An arginine on a helix of the target, a predicted cysteine synthase from Clostridium kluyveri, meets a glutamate, a tyrosine and an isoleucine of the starting nanobody. Nearby, the nanobody's CDR3 runs alongside a target strand, paired backbone to backbone. All structures and outcomes here come from a computer model, and none has been tested in the laboratory.

Target sequence: MIEDVEEKGLINKDTVIIEPISGNTGIGLAFVAAAKRYHIIITMPESMSDERKKPLKALNVELILTPAKDGMKGAIRRAEELSFQIENSFQPQQ

Starting nanobody: QVQLVESGGGLVQAGGSLRLSCAASGFTYEVWRMEWYRQAPGKEREGVASDEGDGHGTRYADSVKGRFTISRDNAKNTVYLQMNSLKPEDTAVYYCNVVLRLEPRLYLIYWGQGTQVTVSA

A model of the two together, with the target as the first chain:
Amino acid sequence: MIEDVEEKGLINKDTVIIEPISGNTGIGLAFVAAAKRYHIIITMPESMSDERKKPLKALNVELILTPAKDGMKGAIRRAEELSFQIENSFQPQQ
Amino acid sequence: QVQLVESGGGLVQAGGSLRLSCAASGFTYEVWRMEWYRQAPGKEREGVASDEGDGHGTRYADSVKGRFTISRDNAKNTVYLQMNSLKPEDTAVYYCNVVLRLEPRLYLIYWGQGTQVTVSA
């Protein structure tokens, strides 16, 4: 994924990657992005277990916890809000 | 528990001004960012203004640039939205949020309940 979008010129070193995560799906993307030293922002509900948060903290990624009452939809909505606010950003979910 | 209290909404004629306030309390964490969003009937919630915590100052939606000004009083954990030259298109429920910094690179966002702004022709 990341290598493909790099080759297509869709992202550069200054691009902020924004990814909502509900579980282990997508954590692999966070590992690759962090290893390549991209600025990555992860959104997830605050109700996610510490087991799911620990790998992301260890990667030193930027993690935004959203209200538990809003569930995964809240995390997705926040990712979309950040993409609107950050001019050079990319959401890989699509 | 975290509480956000918006105030200052109301009815105003086109061309008029309003000042919204949002006071955040109930936490010991650093306030990283405070933002204003709005939602008009039948539309998605949209960003209006933010007071960035990353040193970039403030950001505005294109539709409000030059008319709206966000400011923050860190001592009171209060954000303001000065809205000038109001248009009927600005009619919406205005929401504030607070982004708290729990640890470096770990943030938590909370939302207020909203305040109605109605701009009559």

Numbering is sequential along each chain and follows no antibody scheme. The arginine is target R78, and the strand spans target E62 to T66. Each variant is built on and compared with the reference, the best design so far.

The first variant combines Y107M and Y110K in CDR3. Binder Y107 lies against target E62 and I64 and shares backbone hydrogen bonds with L63 and L65, while binder Y110 grazes target E46. Predicted affinity is far lower. The variant has no reliable placement on the target, and the loss cannot be assigned to either mutation alone.

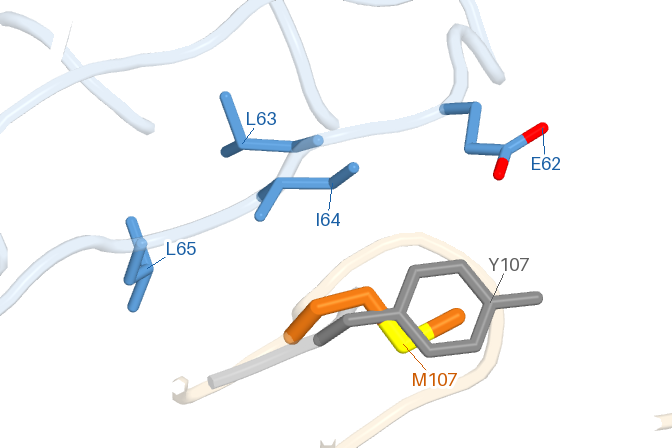
Y107M near target E62, L63, I64 and L65, with the variant laid onto the earlier design's pose, the old side chain gray, the new one orange and target residues blue. Only one of the repeated predictions is pictured each time, with dashes for its possible hydrogen bonds; the discussion ignores those that don't recur across predictions.

I109L alters a CDR3 residue that rests against target T66 and R78 and pairs with the backbone of L65. Predicted affinity is higher, and this variant becomes the reference. Leucine keeps the same partners. Branching one carbon further from the backbone may let it fit better between strand and helix.

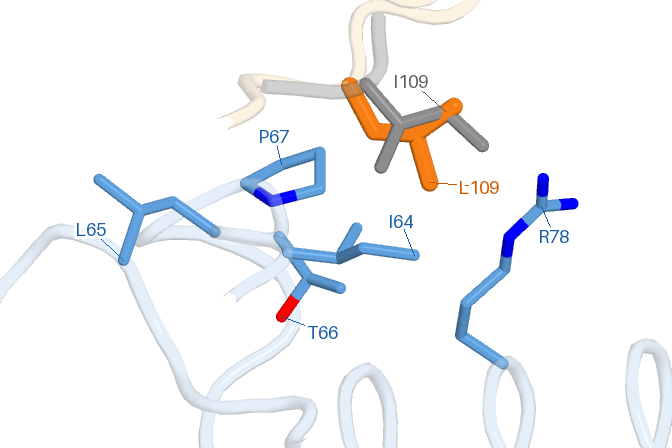
I109L with target I64, L65, T66, P67 and R78.

Y107L replaces the ring that covers target E62 and I64. The variant has lower predicted affinity and is set aside. Leucine retains the backbone bonds and the I64 contact but misses E62, suggesting that it covers the strand less well.

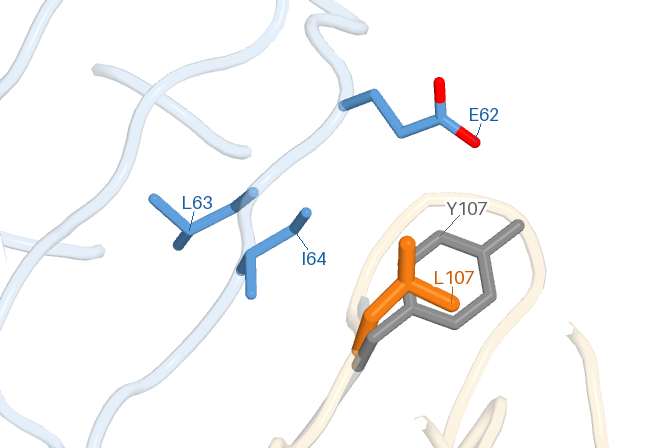
Y107L beside target E62, L63 and I64.

L102F enlarges a CDR3 residue that only brushes target L65. Predicted affinity drops. The phenylalanine finds no lasting partner, and binder L108 loses its contact with target E46, so the added bulk may disturb the loop.

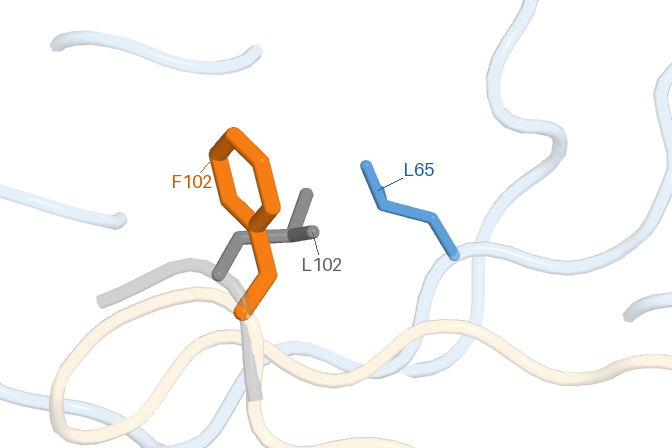
L102F near target L65.

Next comes R105Y in CDR3. The arginine hydrogen-bonds to target N60, lies along N60, V61 and E62, and pairs with the L63 backbone. Predicted affinity is essentially unchanged, so the reference stays. Tyrosine gives up the N60 bonds and the V61 contact but keeps the rest, and its ring may make up the difference.

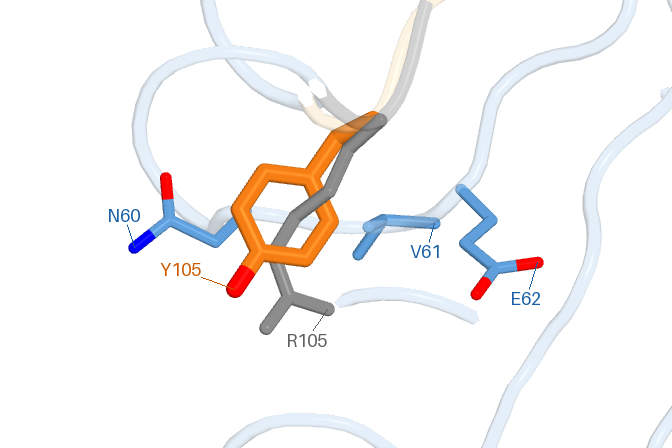
R105Y with target N60, V61 and E62.

L109M puts a longer, unbranched chain in place of the leucine against target T66 and R78. The result is lower predicted affinity. Methionine keeps those contacts and adds I64, but binder R105 loses its bond to the target N60 backbone and binder Y107 leaves E62. A gain at one position seems to be paid for along the loop.

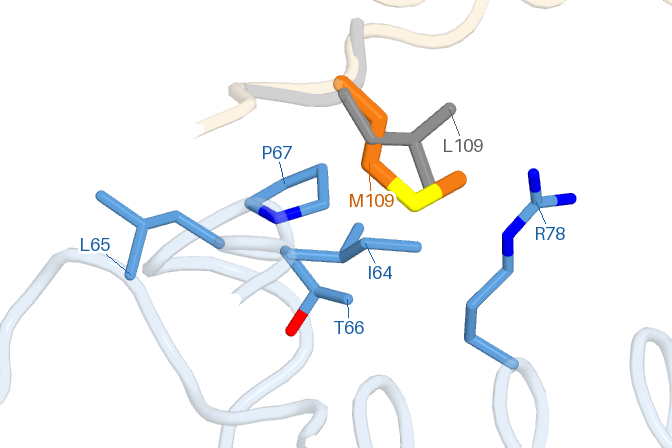
L109M among target I64, L65, T66, P67 and R78.

L106F and L109I are tried together. Binder L106 sits on target L63 and L65, and binder L109 on T66 and R78. Predicted affinity falls sharply, and no dependable binding position emerges. The starting design docked with isoleucine at 109, which casts suspicion on the bulky F106, although that mutation is not tested alone.

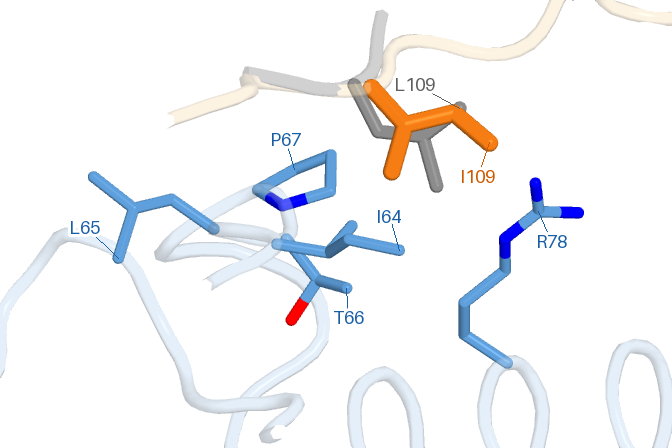
L109I, one of the paired mutations, with target I64, L65, T66, P67 and R78.

N97D adds a negative charge at the base of CDR3, where the asparagine makes only glancing contact with target R78. Predicted affinity is much lower, and the model cannot place this nanobody with confidence. An acid near an arginine looks attractive, but binder E35 already pairs with R78, and another charge may be costly to bury there.

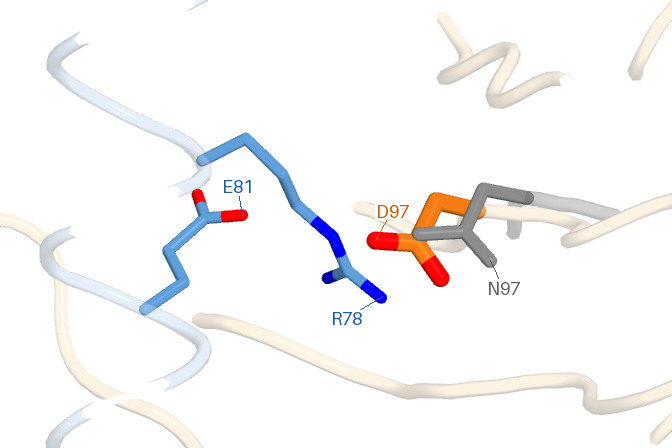
N97D near target R78 and E81.

Y107M now appears alone, again replacing the ring over target E62 and I64. Predicted affinity is lower. Methionine keeps both contacts and the backbone bonds, so the partners do not explain the loss. Since leucine also falls short, a flat, rigid ring may suit this surface better than an aliphatic chain.

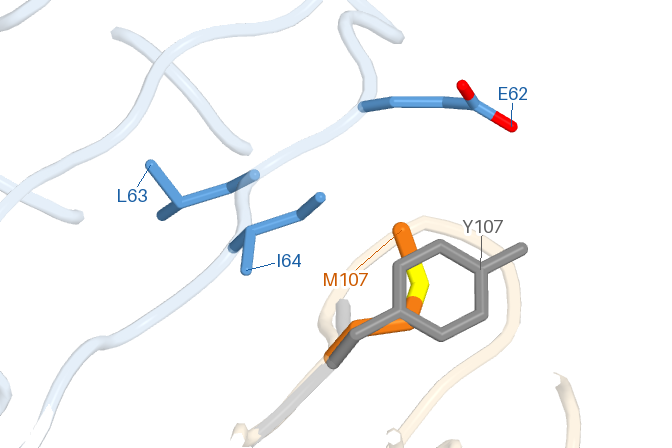
Y107M beside target E62, L63 and I64.

N97L makes the asparagine at the edge of target R78 hydrophobic. This too gives lower predicted affinity. Leucine still only skims R78, and the loss comes despite new contacts from binder R59 to target Q85 and from binder L109 to target I64. Taken with N97D, the result suggests a preference for a neutral polar side chain.

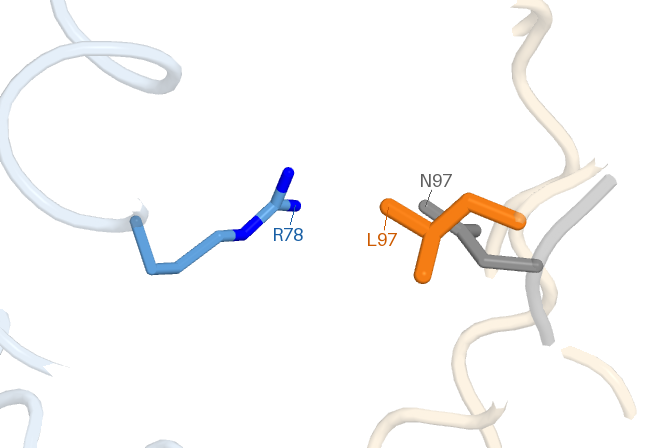
N97L near target R78.

V99L lengthens a CDR3 valine that scarcely reaches target R78. Predicted affinity rises, making this the new reference. The leucine settles against target I64, and the extra carbon probably helps shield that hydrophobic side chain from water.

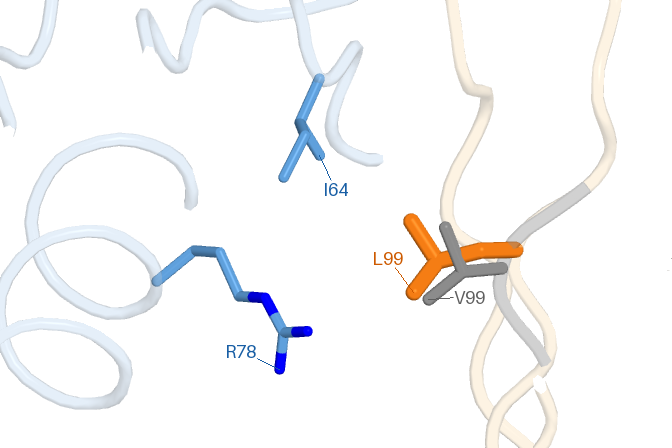
V99L with target I64 and R78.

Y107L returns alongside L108F. Binder Y107 covers target E62 and I64, and its CDR3 neighbor L108 lies against E46 and L65. Here predicted affinity is far lower. F108 keeps the old partners, but L107 misses E62 and binder L109 loses T66. New contacts, including a salt bridge from binder R101 to target E62, evidently do not compensate. Y107L was already unfavorable alone, and the share due to L108F is uncertain.

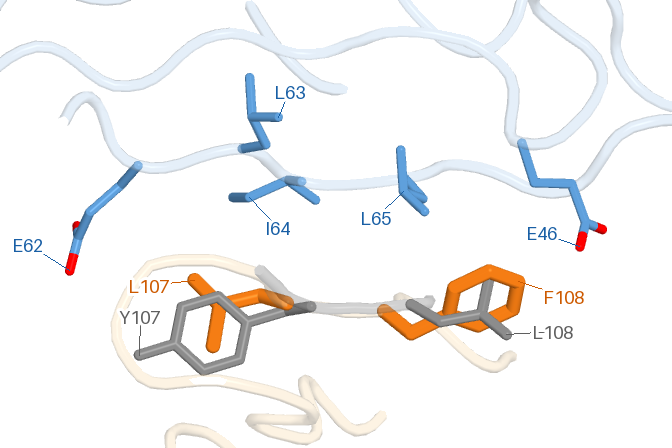
Y107L and L108F with target E46, E62, L63, I64 and L65.

L106V and L108Q change the leucines flanking binder Y107, the first touching target L63 and L65, the second E46 and L65. The pair gives higher predicted affinity and is carried forward. V106 keeps its partners and adds target K57. Q108 keeps its own and hydrogen-bonds to E46 and the L65 backbone, while binder L99 loses its close contact with I64. An amide plausibly suits an acidic neighbor better than leucine does, but neither mutation can be credited separately.

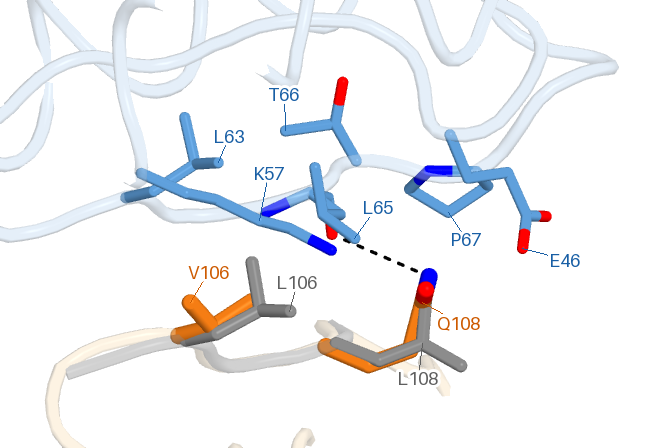
L106V and L108Q with target E46, K57, L63, L65, T66 and P67.

S50G and E52N are both in CDR2, where S50 lightly touches target Q85 and E52 has no persistent partner. Predicted affinity is higher, and both mutations join the reference. Neither new residue gains a contact. Instead, binder E35 and R59 close against target Q85, and R59 hydrogen-bonds to the F84 backbone. Removing a side chain and a negative charge may together let this face approach the helix more closely.

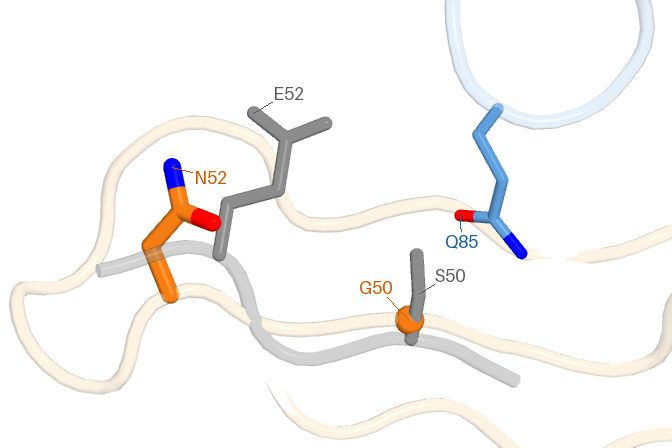
S50G and E52N near target Q85.

L99Y is paired with R105T. Binder L99 now sits at the fringe of target I64 and R78, while binder R105 hydrogen-bonds to N60 and lies along V61 and E62. Predicted affinity comes out lower. Y99 contacts I64 and hydrogen-bonds to R78, but T105 keeps only a touch on N60 and the L63 backbone bond. Binder Y37 also loses its hydrogen bond to target Q85, and binder A61 and L109 lose target F84 and P67. Either mutation could be responsible.

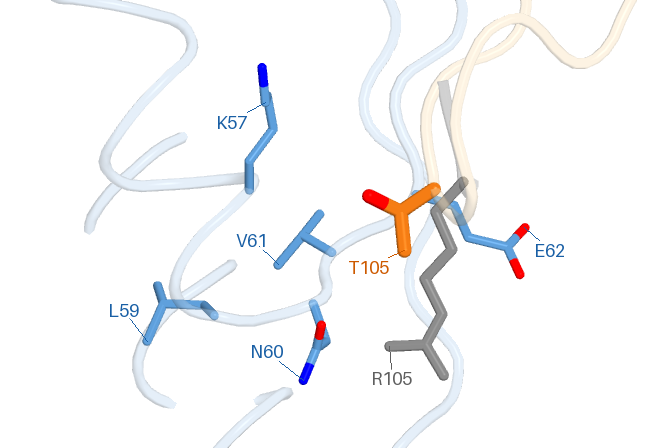
R105T, one of the paired mutations, with target K57, L59, N60, V61 and E62.

Y107F removes the hydroxyl from a tyrosine that, in this reference, rests on target I64 and pairs with the L63 and L65 backbone. Predicted affinity stays about the same, and the tyrosine is retained. Phenylalanine keeps these contacts and also touches E62. Set beside leucine and methionine, it suggests that the ring matters and the hydroxyl is dispensable.

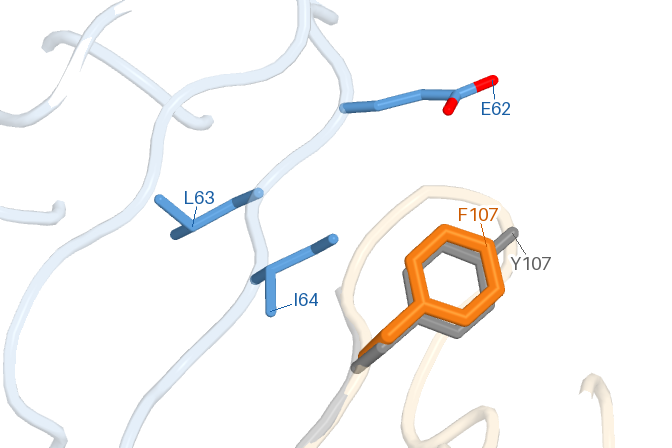
Y107F beside target E62, L63 and I64.

The best design overall carries S50G, E52N, V99L, L106V, L108Q and I109L. Its modelled interface is confident, and its predicted affinity is far higher than that of the starting nanobody.

Final nanobody: QVQLVESGGGLVQAGGSLRLSCAASGFTYEVWRMEWYRQAPGKEREGVAGDNGDGHGTRYADSVKGRFTISRDNAKNTVYLQMNSLKPEDTAVYYCNVLLRLEPRVYQLYWGQGTQVTVSA

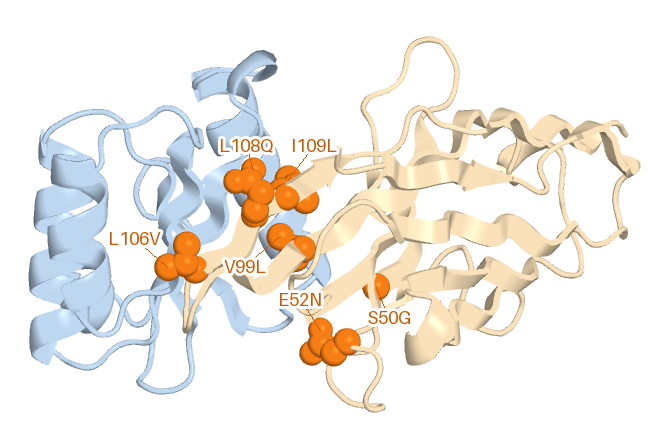
The final complex, with the target pale blue, the binder pale orange and the side chains that differ from the start shown as orange spheres.

Along the target's strand, the predictions favor a CDR3 that pairs with the backbone of L63 and L65 through binder positions 105, 107 and 109. They prefer an aromatic ring at 107 over target I64, leucine at 109 against T66 and R78, and leucine over valine at 99. Valine at 106 and glutamine at 108 do well together, placing a small hydrophobe on target L63 and L65 and a hydrogen-bond donor by E46. Position 105 accepts arginine or tyrosine.

Around the helix, the favored design meets target R78 with binder E35 and Y37, and target Q85 with binder R33, Y37 and R59. Salt bridges join binder R45, R59 and E103 to target E81, E87 and K57, respectively, although none of these binder residues is varied. Close by, the predictions favor glycine at 50 together with asparagine at 52, and keeping asparagine at 97.

They argue against aspartate or leucine at 97, leucine or methionine at 107, methionine at 109 and phenylalanine at 102. Phenylalanine at 106 or 108 is also suspect, though each appears only alongside another unfavorable mutation.